Designing a Minibinder for a Sinorhizobium DUF1344 Protein

The target is a DUF1344 domain-containing protein from Sinorhizobium.

Target sequence: MSTFVKSTVLAVFIGFGAGAASAATVSGTIEHVYPRHHTIMLNDHLFRMSTRAFDSARMRRGEAVRVTYHWRHGHRWATEIRSV

Starting binder sequence: SEELERIRRELRSERSYLKMLRKTLREFIAAYKAAVADGSPQGREDAAAYADQIRGLRKEIREVEARIRKLEAAL

The two are predicted to dock like this:
Amino acid sequence: MSTFVKSTVLAVFIGFGAGAASAATVSGTIEHVYPRHHTIMLNDHLFRMSTRAFDSARMRRGEAVRVTYHWRHGHRWATEIRSV
Amino acid sequence: SEELERIRRELRSERSYLKMLRKTLREFIAAYKAAVADGSPQGREDAAAYADQIRGLRKEIREVEARIRKLEAAL
């Protein structure tokens, strides 16, 4: 079945070359939540965030969200997550 | 017991997380190799950035692996 939004491998490579300042936005359904790591999985990718953001968002598996992120230390670092 | 069930849940979660970290690492290694093969000044800059990301991922993978061993020992 089709997916809502995809991140491409090409977009990831280009983003790395730009020094990680560029933000990107994707939408998807939360597939897993990793509370210990303040991380969620959607679109088959991990998205990490601050402890405060993770605790405030109260995200659950199955929720449809829109995530704004940039690359940081090997992770897609989410700076904004909104329910859709 | 409630504690053992909590440990089992954490273990399943950590194993799932580790699988995703390893997938991410493989993607970064592929990106690093492509940047090195490019050979341009931009390719070298990209390779340095990927190498830094790979170093961070490897460190976290080791930490998660150690936690999994600790959880397994607690069962």
């Amino acid at each position: 079945m089709s997916t809502f939004v995809k991140s491409t491998v090409l977009a990831v490579f280009i983003g790395f070359g730009a020094g990680a300042a560029s933000a990107a936005t994707v939408s998807g359904t939360i597939e897993h939540v990793y509370p210990r790591h303040h991380t969620i999985m959607l679109n088959d990718h991990l998205f990490r965030m601050s402890t405060r953001a993770f605790d405030s968002a109260r995200m659950r598996r199955g929720e449809a969200v829109r995530v704004t992120y940039h690359w940081r230390h090997g992770h897609r670092w989410a700076t904004e997550i909104r329910s859709v | 017991s409630e504690e053992l069930e909590r440990i089992r849940r954490e273990l399943r979660s950590e194993r799932s997380y580790l699988k995703m970290l390893r997938k991410t690492l493989r993607e970064f290694i592929a990106a690093y190799k492509a940047a090195v093969a490019d050979g341009s000044p931009q390719g070298r800059e990209d390779a340095a950035a990927y190498a830094d990301q790979i170093r961070g991922l490897r460190k976290e993978i080791r930490e998660v692996e150690a936690r999994i061993r600790k959880l397994e020992a607690a069962l």

Every structure and binding outcome described here is a computed prediction rather than a measurement.

How does the Q53N variant bind the target compared with the starting design? It is predicted to bind more tightly. On the binder's second helix, Q53 hydrogen-bonds to the backbone of target G74 and rests against target H73 and G74. Asparagine keeps the G74 contacts and lets go of H73, so the shorter amide may simply fit that backbone better. Q53N is carried forward.

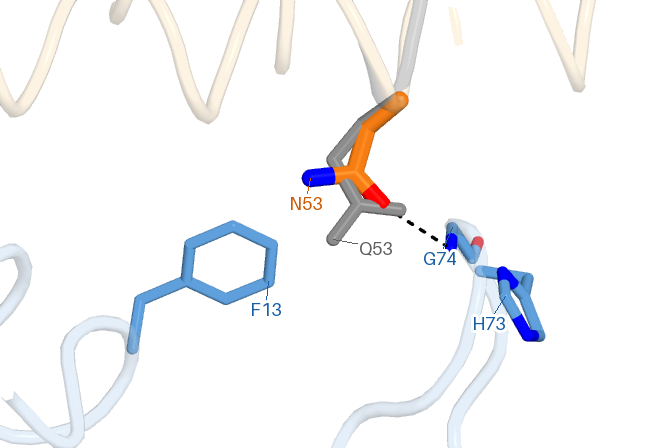
Q53N near target F13, H73 and G74, with the old binder laid onto the new pose, the old side chain gray, the new one orange and target residues blue. Dashes in these pictures mark polar contacts in a single prediction; a bond that most other predictions lack is treated as absent in the text.

What is the predicted effect of E14A on binding? Strongly negative. E14, on the binder's first helix, lies against target H37 and hydrogen-bonds to it. Alanine cannot form that bond, which may explain the loss, although this variant yields no reliable pose to inspect. The glutamate stays.

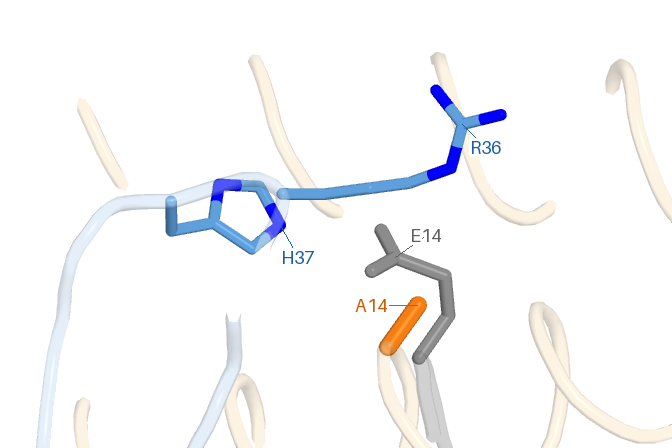
E14A beside target R36 and H37.

Does the variant with M20L and K23E improve binding? No, predicted binding is about the same. On the first helix, leucine keeps methionine's contacts with target M41 and L46 but loses D44 and H45, while glutamate gives up lysine's salt bridge and backbone hydrogen bond to target D44. Binder L21 now meets target L46, perhaps compensating. Neither edit is kept.

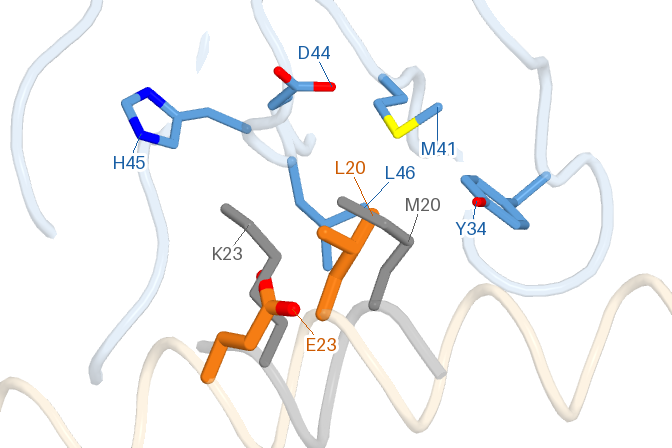
M20L and K23E with target Y34, M41, D44, H45 and L46.

Does binding get worse or better with Q42V and E60N? Worse, by the prediction, and both are dropped. Of these second-helix positions, 42 has no lasting target contact either way. Binder E60, however, forms a salt bridge with target R48 and a hydrogen bond with target H75, whereas asparagine merely rests on H75. The pose shifts, and binder Y17 loses its hydrogen bond to R48. The missing charge is a plausible cause, though it is not isolated here.

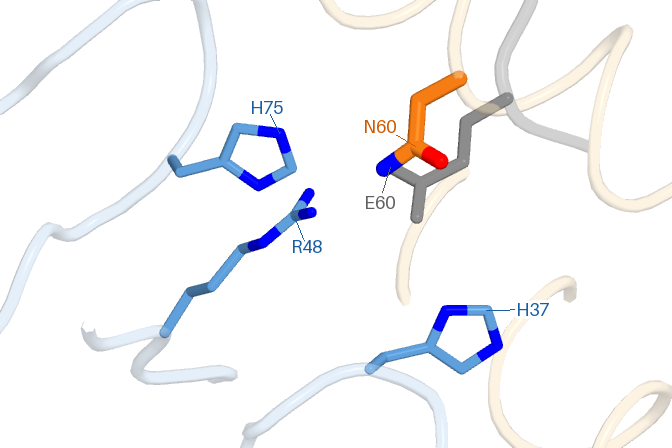
E60N with target H37, R48 and H75.

Following Y17W and Y50K, how does the binder compare with the best design so far? It is predicted to bind far worse. On the first helix, Y17 sits among target Y34, H37, T39 and L46 and hydrogen-bonds to target R48. Tryptophan keeps those neighbours but bonds to H37 instead, and the pose moves. On the second helix, position 50 trades a faint touch on target L10 for contact with target F16. The larger ring at 17 may fit poorly, but either edit could be responsible, and neither is retained.

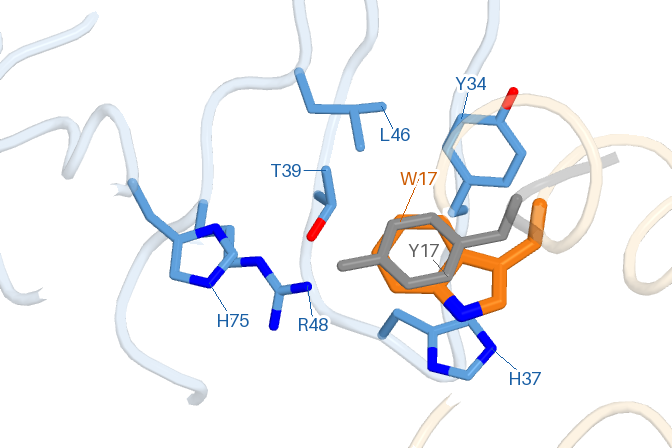
Y17W among target Y34, H37, T39, L46, R48 and H75.

Would you say that L21A with R67E is a favourable change? No, it is modelled as unfavourable. On the second helix, R67E replaces a like-charge encounter with target R36 by a salt bridge, which sounds attractive. Yet L21A shrinks a first-helix side chain that grazes target L46 and H75, and the pose shifts. The leucine may help seat the binder, though the two effects cannot be separated. Both edits are set aside.

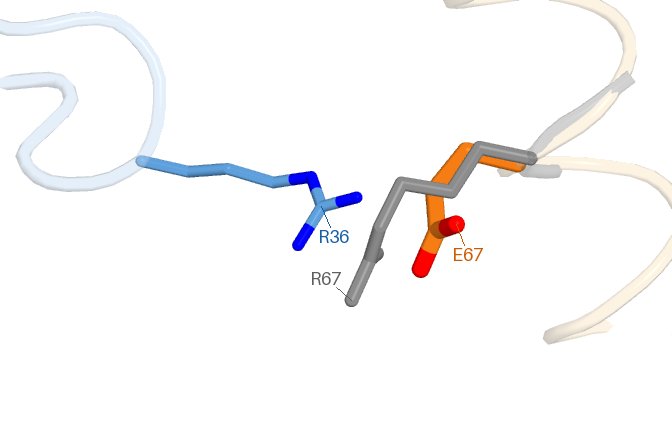
R67E beside target R36.

How does the E45R variant bind compared with the best design so far? It is expected to bind about as well. This second-helix position makes no stable target contact with either charge, which probably explains the indifference. The edit is not kept.

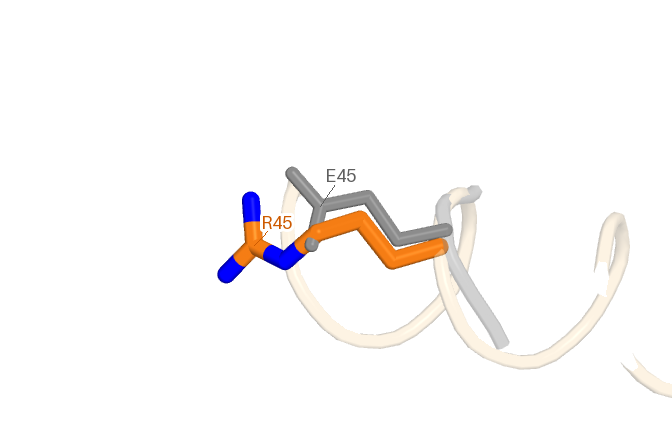
E45R, with the old binder laid onto the new pose and no target residue near enough to draw.

What, is the predicted effect of D46L with R67Y? Positive. On the second helix, binder D46 only brushes target I14, whereas leucine settles against target I14 and A18, nonpolar residues that should suit it better than a carboxylate. Tyrosine at 67 keeps the contact with target R36 without arginine's like charge. Binder E14 also gains a salt bridge to R36, and binder E27 reaches target F16. Either edit may drive the gain, and both join Q53N.

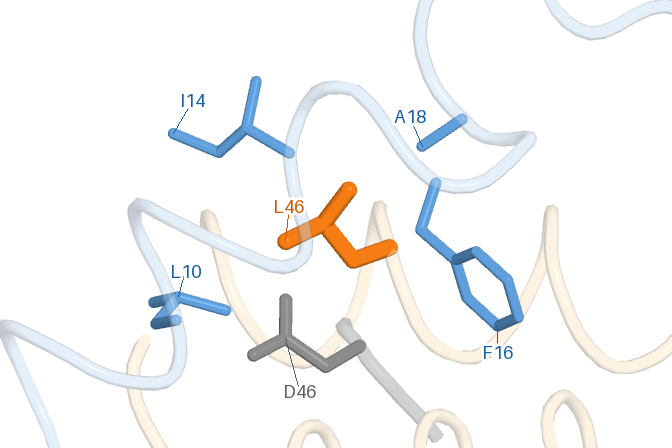
D46L with target L10, I14, F16 and A18.

Does the E60I variant represent an improvement? No, it is a large predicted regression. Isoleucine touches target H75 but can neither hydrogen-bond to it nor pair with target R48. Binder Y17 again loses its bond to R48, and binder M20 and E27 lose some packing. This lone edit suggests that the glutamate holds together a polar network around R48, and E60 stays.

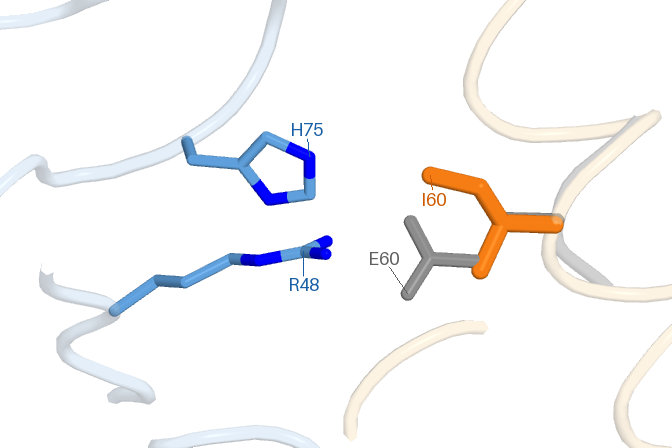
E60I beside target R48 and H75.

Can you tell whether binding gets worse or better with S40K? Most likely neither, according to the prediction. Position 40 lies in a binder loop, where neither serine nor lysine steadily engages the target. The serine remains.

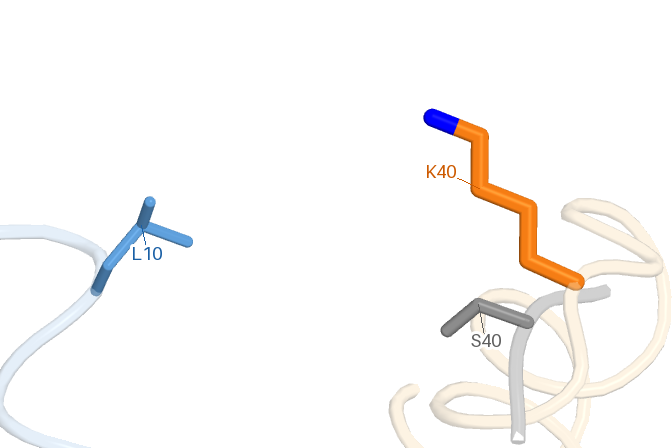
S40K near target L10.

After E27V and F28H, how does the binder compare with the best design so far? Its computed binding is comparable. On the first helix, valine loses glutamate's contact with target F16, while histidine lies against target F16, W71 and G74 just as phenylalanine does. That patch seems to tolerate a more polar ring. Neither edit goes forward.

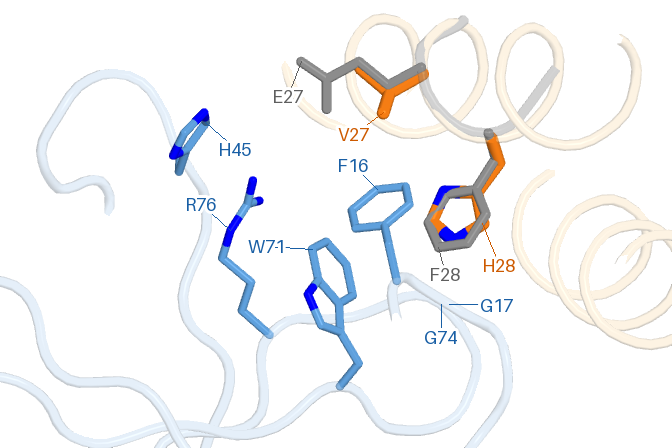
F28H and E27V with target F16, G17, H45, W71, G74 and R76.

Is E14Q together with L57M favourable for binding? No, the prediction is unfavourable, and both are discarded. Glutamine preserves the hydrogen bond to target H37 but loses the packing there and the salt bridge to target R36. On the second helix, position 57 only skims target G74 and H75 with either side chain. The contacts point toward the lost charge at 14, without ruling out a cost from the methionine.

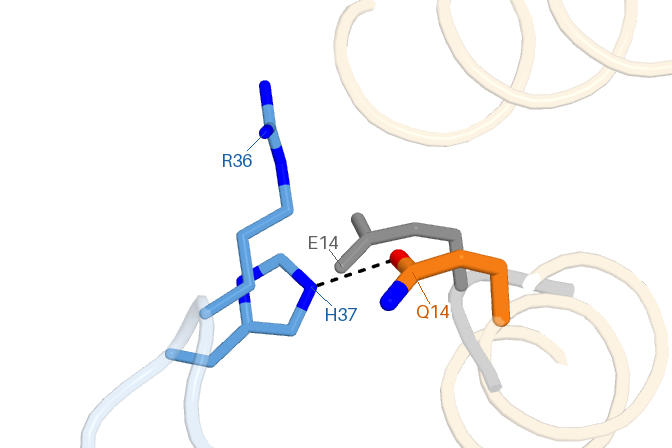
E14Q beside target R36 and H37.

How does the variant with K23H and E60D bind relative to the best design so far? It is predicted to bind more weakly. Histidine loses lysine's hydrogen bond to the backbone of target D44. Aspartate keeps the negative charge and the bond to target H75 but forms no salt bridge with target R48, presumably because it is too short. Either loss could matter, and neither edit is adopted.

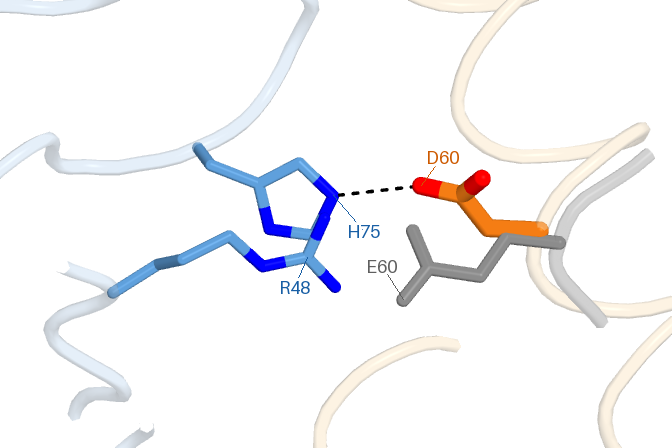
E60D beside target R48 and H75.

What effect do F28N and G56Y have on modelled binding? A positive one. Asparagine gives up phenylalanine's packing against target F16, W71 and G74, retaining only a light touch on W71, and binder E27 also leaves F16. Meanwhile binder T24 comes against W71, and tyrosine at 56 reaches from the second helix to target H73, where glycine had no steady contact. The new packing may outweigh the old, though neither edit can be credited alone. Both are carried forward.

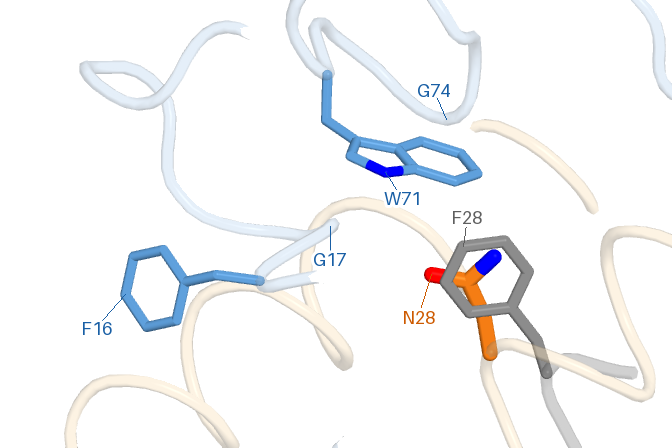
F28N with target F16, G17, W71 and G74.

Is the variant with L46V and E60R an improvement? No, it is a predicted regression. Binder L46 now rests on target F16, which the shorter valine scarcely reaches. Arginine at 60 finds a hydrogen bond to target H37, but it sacrifices glutamate's bonds and puts a positive charge beside target R48, which also loses its bond to binder Y17. Both edits plausibly hurt, and both are dropped.

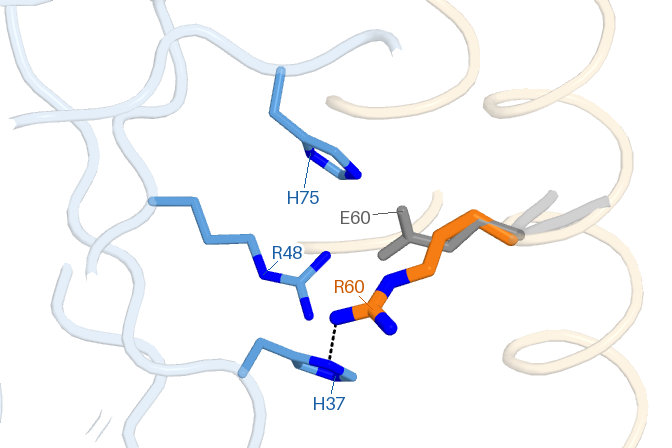
E60R with target H37, R48 and H75.

Does A34E make binding worse or better? Most likely neither, as computed. This first-helix position has no persistent target contact as alanine or glutamate, so the added charge apparently finds no partner. The edit is left out.

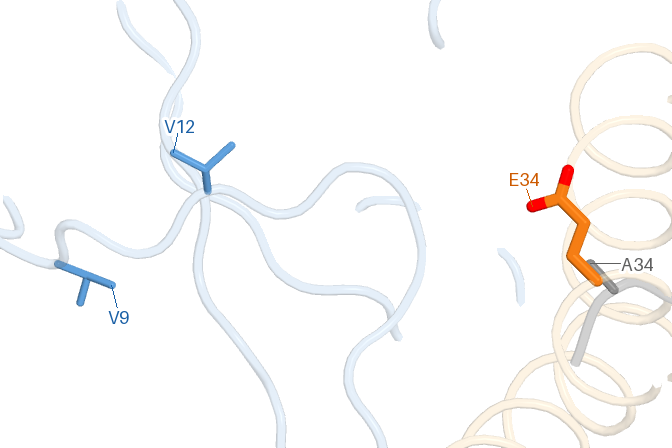
A34E near target V9 and V12.

The best design overall carries Q53N, D46L, R67Y, F28N and G56Y. It is predicted to bind far better than the starting design, with a confidently modelled interface.

Final binder sequence: SEELERIRRELRSERSYLKMLRKTLRENIAAYKAAVADGSPQGRELAAAYADNIRYLRKEIREVEAYIRKLEAAL

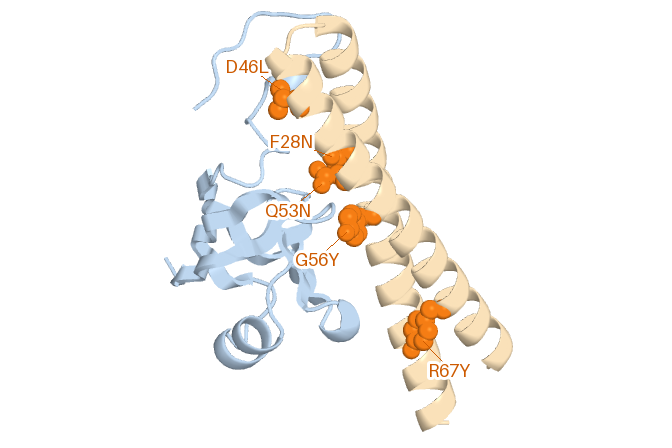
The whole final complex, with the target pale blue, the binder pale orange and side chains that differ from the start as orange spheres.

So what does this target want from a binder? The predictions favour glutamate at binder positions 14 and 60, the first facing target R36 and H37, the second target R48 and H75. These have the clearest evidence, since a lone nonpolar replacement at either is very costly. Along the first helix, the best design also keeps a tyrosine at 17 that bonds to target R48, a serine at 16 that bonds to target Y34, and a nonpolar side chain at 20 against target M41 and L46. Binder K23 pairs with target D44 but appears less essential.

On the second helix, the predictions favour a short amide at 53 for the backbone of target G74. With evidence only from paired edits, they also favour leucine at 46 for the nonpolar patch around target F16, and tyrosines at 56 and 67 against target H73 and R36 respectively. With binder Y56 present, position 28 needs no ring.

They argue against neutralising either key glutamate and, less directly, against shortening the side chain or reversing the charge at binder position 60, enlarging binder Y17 or trimming binder L21. Changing the charge at binder positions 34, 40 and 45, which make no steady contact, is predicted to achieve little.